Engineer: The surface this binder covers, on a GrpB family protein from Mesotoga, takes in the extended N-terminal segment, a central loop and strand, and a helical face with charged and aromatic side chains.

The target is: MRGKPVIVEEYSTAWPRLFKEEAERISASLNELQKTIEHIGSTAVPGLQAKPVIDIMIGVSSLEQADSCVPSIERTGYLYSPEHEDSMPERRYFERSGSEIYYHVHMVVFGSKFWKEHIFFRNYLR

The starting minibinder, of 65 residues, is: MKTVYVDIDKKNNVTIYDEDNNIIARIRGIPKSFLDDLLKAPTLRVLEAYEELVEAGIIERVEEQ

In silico complex, binder last:
């Protein structure tokens, strides 16, 4: 056997609901901030086998604004993980373990390269 | 439930194996912004989508130094 094993599960019709519920929790913590929240990644594609991780992308107006959001996101139970910012300075990244699924938050500038590529990737697979 | 096996080298080149140890795909120079996406669903459909979007110029491949 070569490499690390990756176990994918069948698509769950609960994944869109789990995304929506979590997105609403996060949105409430950000109050009146102008933002756009999207379900991205493989769990956003109906019928696609994937690791059960809900990827949430939050588009904001600037990275400075993203930095100001860190305390609010952490208050909802997320761990801020800056470790890859050296190689990916355009994104702020957070993780949370739910009771049955993991959540990853990617906060980026709306309309940036990261935003456009991940929206297009998701839409292409749909 | 399905298992695939993923080998990543120091330059973010990825080789994916099926359960019978056959190579499914080799993907060169994945940008870090997409490495995690592919590792969450390293299946043929996702791999083909990534390569097609790179060929179309929508996703940028990282050039090897």
């Amino acid at each position: 056997m070569r490499g690390k094993p990756v176990i994918v599960e069948e698509y769950s019709t609960a994944w869109p609901r789990l995304f929506k519920e979590e997105a609403e929790r996060i949105s409430a913590s950000l109050n009146e901030l102008q933002k756009t929240i999207e379900h991205i990644g493989s769990t956003a594609v109906p019928g696609l086998q994937a690791k059960p991780v809900i990827d949430i992308m939050i588009g904001v107006s600037s990275l400075e604004q993203a930095d100001s959001c860190v305390p609010s996101i952490e208050r909802t139970g997320y761990l801020y993980s800056p470790e890859h910012e050296d190689s990916m300075p355009e994104r702020r990244y957070f993780e949370r373990s739910g009771s049955e699924i993991y959540y990853h938050v990617h906060m980026v500038v709306f309309g940036s390269k990261f935003w456009k590529e991940h929206i297009f990737f998701r839409n292409y697979l749909r | 439930m399905k298992t695939v096996y993923v080998d990543i080298d120091k330059k973010n080149n990825v080789t994916i194996y099926d359960e019978d140890n056959n190579i499914i795909a080799r993907i060169r120079g994945i940008p870090k912004s997409f490495l995690d996406d592919l590792l969450k669903a390293p299946t043929l459909r996702v791999l083909e989508a990534y390569e097609e979007l790179v060929e179309a110029g929508i996703i940028e491949r990282v050039e090897e130094q």

How do they meet?

Analyst: The binder's first strand pairs with the target's N-terminal segment, and its Lys40 forms a salt bridge with target Asp55. Its Phe34 and second helix cover the target helix running through Glu117 to Leu125. All structures and outcomes here are computed judgments of the interface, unsupported by experiment.

Engineer: The first trial is Ile58→Gln in the binder. What happens?

Analyst: Ile58 sits in a loop against target Phe120, and replacing it is predicted to destabilize the complex. Glutamine still reaches the ring, but binder Leu53 loses touch with it. A polar amide probably suits this aromatic patch less than a hydrocarbon does. Ile58 stays.

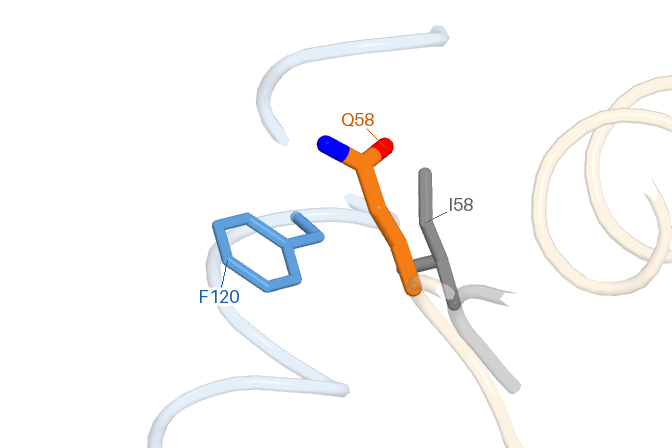
Ile58→Gln beside target Phe120, with the old side chain gray, the new one orange and the target blue. Only one of the repeated predictions is pictured each time, with dashes for its possible hydrogen bonds; some don't hold up in repeat predictions, and the text doesn't count them.

Engineer: What about Asp36→Gly?

Analyst: Asp36, in the first helix, lies near the like charge of target Asp55. The mutation is predicted to be neutral and is not kept. Glycine makes no stable contact, and any relief from repulsion may be offset by its poor support for a helix.

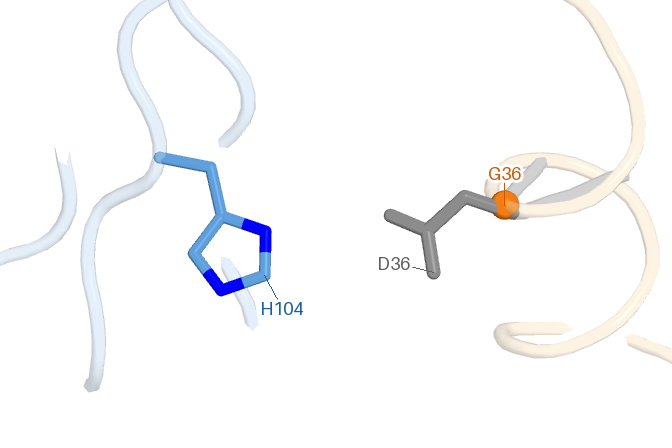
Asp36→Gly, shown with target His104.

Engineer: And Pro31→Lys with Lys32→Glu?

Analyst: In this loop, Pro31 has no lasting target contact and Lys32 rests against target Ser87. Predicted binding is stronger, making this the current lead. Lys31 forms a salt bridge with target Glu117, while Glu32 hydrogen-bonds to target Ser87 and touches Met88. These polar pairings plausibly outweigh a lost hydrogen bond from binder Asp37 to target His118, though neither mutation is tested alone.

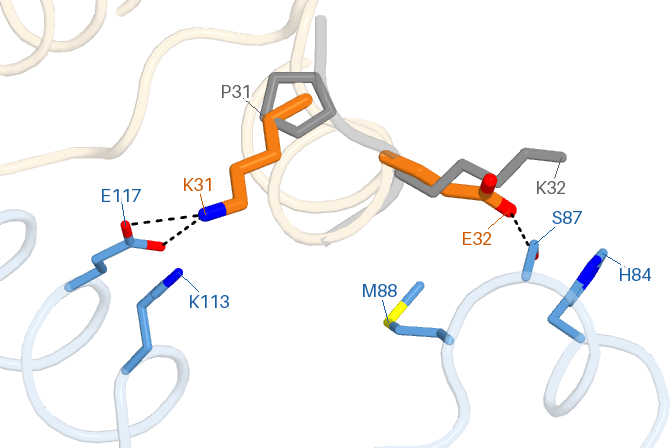
Pro31→Lys and Lys32→Glu with target His84, Ser87, Met88, Lys113 and Glu117.

Engineer: How does Lys11→Tyr compare with that?

Analyst: Lys11 is a loop residue without a regular partner on the target. Predicted binding is essentially unchanged, so lysine stays. Tyrosine finds no partner either, which probably explains the indifference.

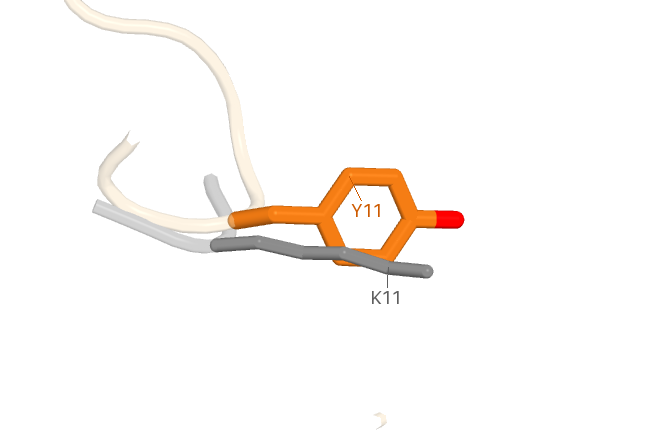
Lys11→Tyr, with no target residue near enough to draw.

Engineer: Next is Val4→Lys with Glu48→Lys.

Analyst: Val4, in the first strand, shares a backbone hydrogen bond with target Val6. Glu48, in the second helix, doesn't engage the target. The predicted effect is neutral, and neither is kept. Lys4 retains the bond, which needs no particular side chain, and Lys48 adds no contact.

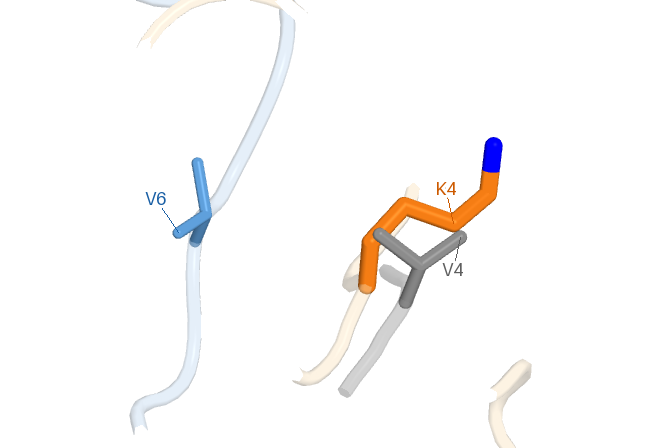
Val4→Lys beside target Val6.

Engineer: What do Asn21→Gln, Ala49→Leu and Glu52→Phe do together?

Analyst: Loop residue Asn21 grazes target Met1 and Arg2. In the second helix, Ala49 nestles against target Tyr124 and Leu125, and Glu52 hydrogen-bonds to that tyrosine. The set is predicted to be deleterious and is dropped. Gln21 gains a bond to the target's Arg2 backbone and Leu49 reaches target Phe121, but Phe52 only skims the tyrosine. The lost hydrogen bond, or crowding by leucine, could be responsible.

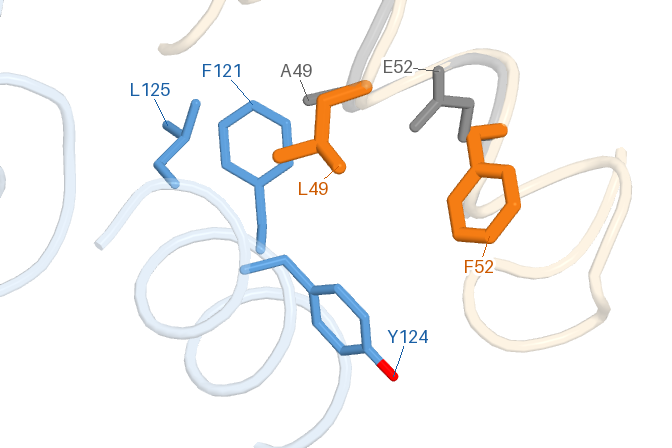
Ala49→Leu and Glu52→Phe with target Phe121, Tyr124 and Leu125.

Engineer: And Lys2→Gln, Thr3→Val and Ser33→Phe?

Analyst: Lys2 pairs its backbone with target Val8, and Thr3 touches target Pro5. Loop residue Ser33 lies against target Met88 and Phe114, its backbone bonded to His118. Predicted binding is far weaker, so the current lead stands. Gln2 keeps its pairing and Val3 makes only glancing contacts. Phe33 loses the backbone bond and meets target Glu90, Lys113 and Glu117 instead, suggesting that the ring cannot fit where serine sits.

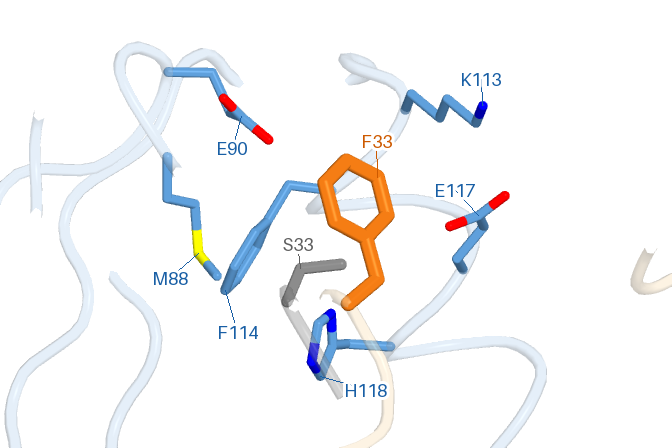
Ser33→Phe among target Met88, Glu90, Lys113, Phe114, Glu117 and His118.

Engineer: What does Val4→Lys do alone?

Analyst: Valine supplies the backbone bond to target Val6, and the swap makes no appreciable difference to predicted binding. Lysine preserves that bond, although binder Val6 loses its packing with target Val6. The mutation is not adopted here.

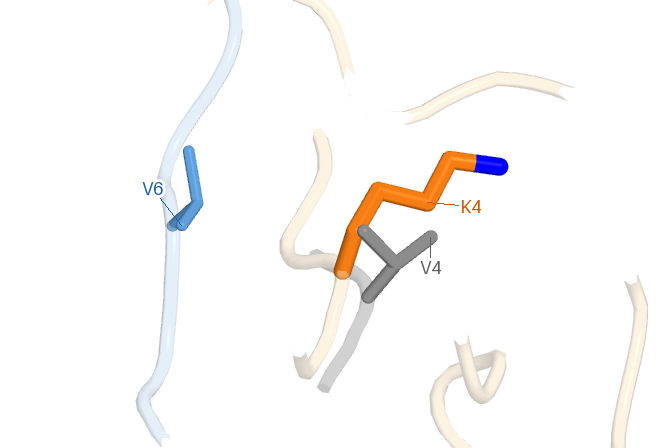
Val4→Lys as a single mutation, with target Val6.

Engineer: How about Met1→Asn with Ile59→Glu?

Analyst: Binder Met1 touches target Ile7, and loop residue Ile59 leans on target Glu117. The predicted effect is negative, and both are discarded. Asn1 keeps its contact, but Glu59 puts a negative charge beside that glutamate. Repulsion is a plausible cause, and binder Glu52 also loses its hydrogen bond to target Tyr124.

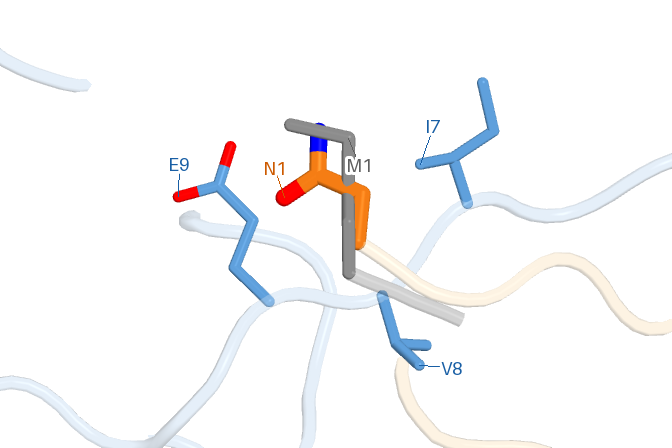
Met1→Asn with target Ile7, Val8 and Glu9.

Engineer: Next come Arg28→Phe, Gly29→Arg and Ile30→Val.

Analyst: None of these loop residues has a persistent target contact. Together the mutations are predicted to stabilize the complex, and all three enter the current lead. The new residues don't engage the target either, but binder Asp37 regains its bond to target His118, and binder Leu53 returns to target Phe120. The loop may be positioning other residues better, though no single mutation can be credited.

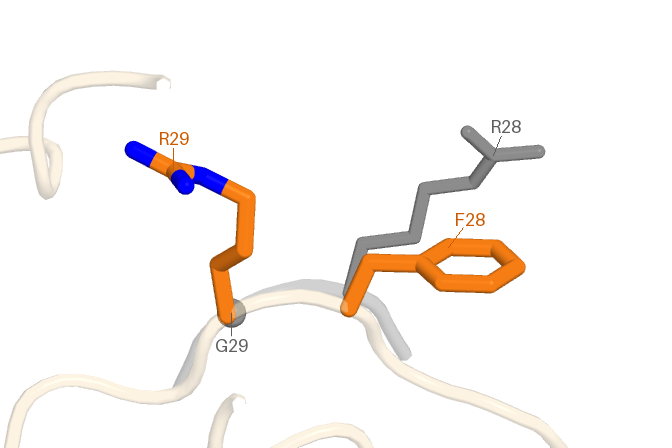
Arg28→Phe and Gly29→Arg, with no target residue within drawing range.

Engineer: And Val4→Lys on this background?

Analyst: Val4 still pairs with the backbone of target Val6. This time the mutation is predicted to be beneficial, and it joins the current lead. The pairing persists, while binder Tyr5 gains contact with target Lys4 and binder Lys40 with target Lys51. However, the binder's first two residues let go of target Ile7 and Val8, and its Leu53 leaves target Phe120. The contacts don't clearly explain why a previously neutral mutation helps here.

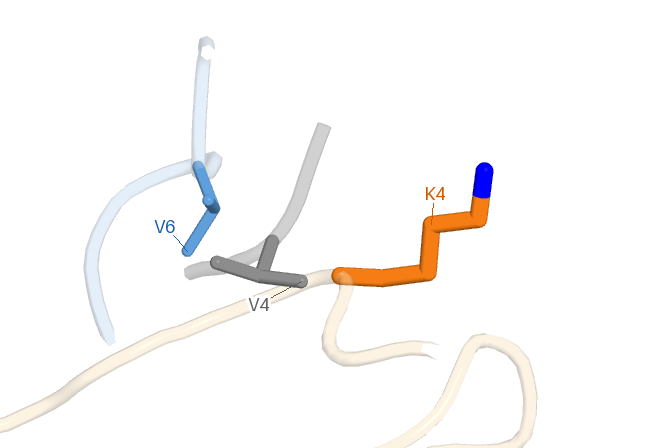
Val4→Lys and the neighboring target Val6.

Engineer: What follows from Asp7→Gln with Ser33→Gln?

Analyst: Asp7, in the first strand, brushes target Gly3, and Ser33 occupies its spot by target Met88, Phe114 and His118. The pair is predicted to destabilize the complex greatly and is rejected. Gln7 bonds to the target's Met1 backbone, and Gln33 keeps serine's contacts while adding a bond to target Glu117. Yet binder Asp37 and Glu60 lose their bonds to target His118 and Glu117, respectively. The longer side chain at 33 may disturb its surroundings.

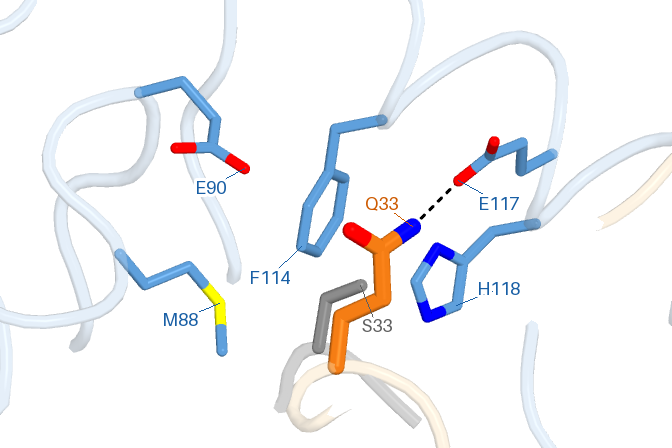
Ser33→Gln with target Met88, Glu90, Phe114, Glu117 and His118.

Engineer: And Tyr17→His with Phe34→Ser?

Analyst: Tyr17, in the second strand, lies along target Arg2. Loop residue Phe34 presses against target Glu117, His118 and Phe121. The predicted effect is strongly negative, so both stay. Neither replacement holds a target contact, and the binder shifts position. Losing the phenyl ring probably removes an anchor, though losing the tyrosine may contribute.

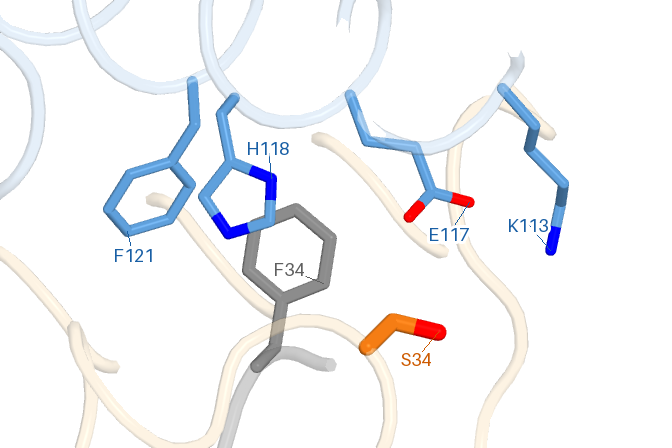
Phe34→Ser with target Lys113, Glu117, His118 and Phe121.

Engineer: What about Val6→Ala, Asp7→Glu and Asn21→Pro?

Analyst: Binder Val6 pairs its backbone with target Lys4 and rests against target Val6, while Asp7 and Asn21 skim the target's first three residues. Predicted binding is weaker, and the current lead is unchanged. Ala6 keeps the backbone bond but loses the packing, Glu7 meets target Arg2 and Gly3, and Pro21 has no steady partner. Less hydrophobic contact or a loop strained by proline could account for it.

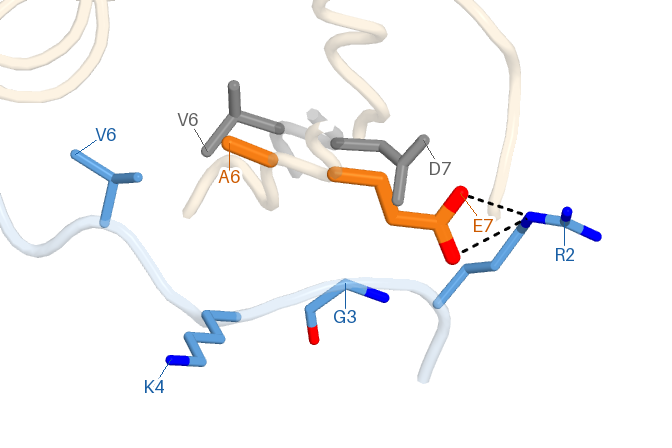
Val6→Ala and Asp7→Glu with target Arg2, Gly3, Lys4 and Val6.

Engineer: How do Asn21→His and Tyr50→Trp fare?

Analyst: Asn21 has only marginal contact with target Met1 and Arg2, as does Tyr50, in the second helix, with target Phe121. The combination is predicted to be deleterious and is left behind. His21 remains peripheral and Trp50 meets the phenylalanine more fully, but binder Glu32, Lys40 and Glu60 each lose an interaction. The larger ring may nudge the binder out of its fit.

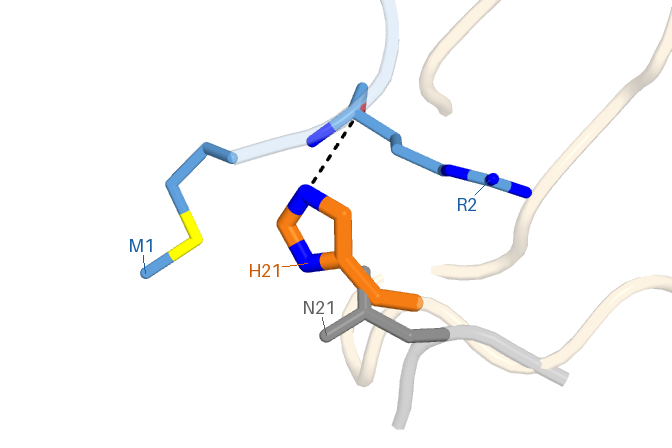
Asn21→His with target Met1 and Arg2, the old binder laid onto the new pose.

Engineer: And Arg26→Tyr, Ala41→Trp and Ala49→Gly?

Analyst: Arg26, in the third strand, has no stable target contact. Loop residue Ala41 lightly touches target Ser42, Leu48 and Gln49, and Ala49 sits against target Tyr124 and Leu125. Predicted binding is much weaker, and none is kept. The binder cannot be placed reliably, so new contacts can't be read. Crowding by tryptophan and a helix loosened by glycine are only possibilities.

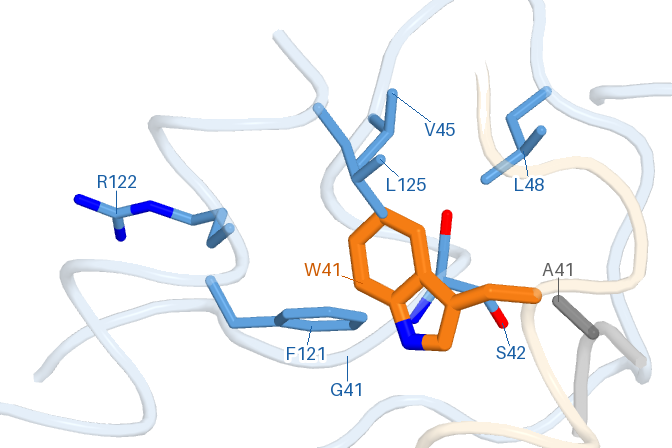
Ala41→Trp with target residues including Ser42, Val45, Leu48, Phe121 and Leu125.

Engineer: What happens with Ser33→Trp and Glu60→Gln?

Analyst: Ser33 touches target Met88 and Phe114 and bonds to His118. Loop residue Glu60 has a salt bridge to target Lys113 and a backbone bond to Glu117. The pair is predicted to be highly deleterious and is dropped. Trp33 bonds to target Glu117 but gives up Met88 and the His118 bond, and Gln60 loses both polar links. Excess bulk and the missing charge may each matter.

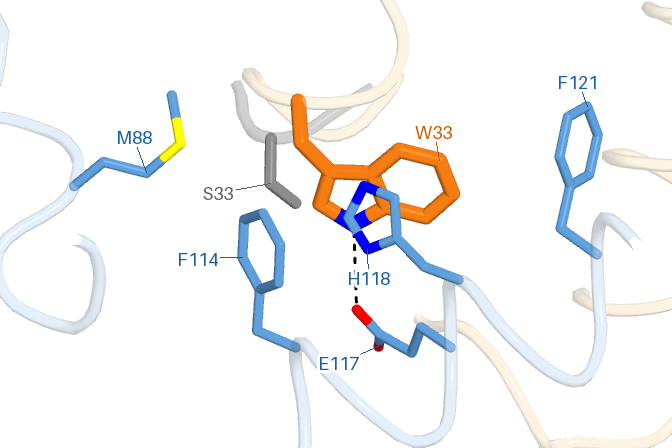
Ser33→Trp with target Met88, Phe114, Glu117, His118 and Phe121.

Engineer: Which design is best overall?

Analyst: The one carrying Val4→Lys, Arg28→Phe, Gly29→Arg, Ile30→Val, Pro31→Lys and Lys32→Glu. Its predicted binding is far stronger than the starting design's, and its interface is modelled with confidence.

Its sequence is: MKTKYVDIDKKNNVTIYDEDNNIIARIFRVKESFLDDLLKAPTLRVLEAYEELVEAGIIERVEEQ

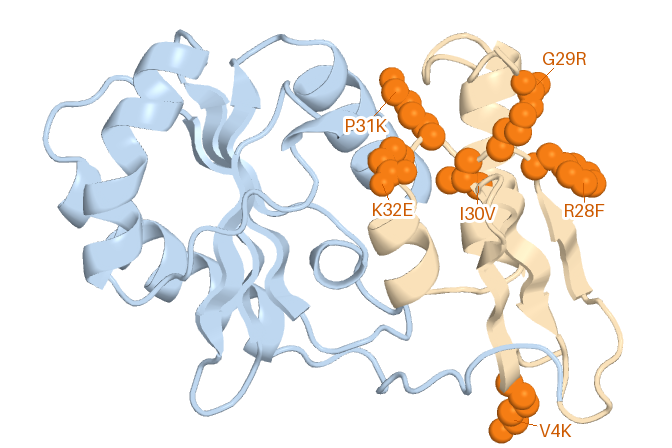
The final complex, with the target pale blue, the binder pale orange and side chains that differ from the start as orange spheres.

Engineer: So what does this target want from a binder?

Analyst: The predictions favor backbone pairing with the target's N-terminal segment through binder positions 4 and 6, and hydrophobic cover for target Phe120, Phe121, Tyr124 and Leu125. That cover comes from the binder's aromatic Phe34, small Ala49 and aliphatic Val46, Leu53 and Ile58.

Around it they favor complementary polar groups: binder Lys31 with target Glu117, binder Lys40 with target Asp55, binder Glu60 with target Lys113, and hydrogen bonds from binder Asp37 and Glu52 to target His118 and Tyr124. The binder's Phe28, Arg29 and Val30 seem to help indirectly as a set, and its Lys4 is favored only once they are present.

The predictions argue against enlarging binder Ser33, shrinking Phe34, or placing a polar residue at 58 or an acid at 59. Designs that replace binder Asn21 or put tryptophan at 41 or 50 also fare worse. Among these warnings only position 58 rests on an isolated mutation, so the rest are inferences from combinations.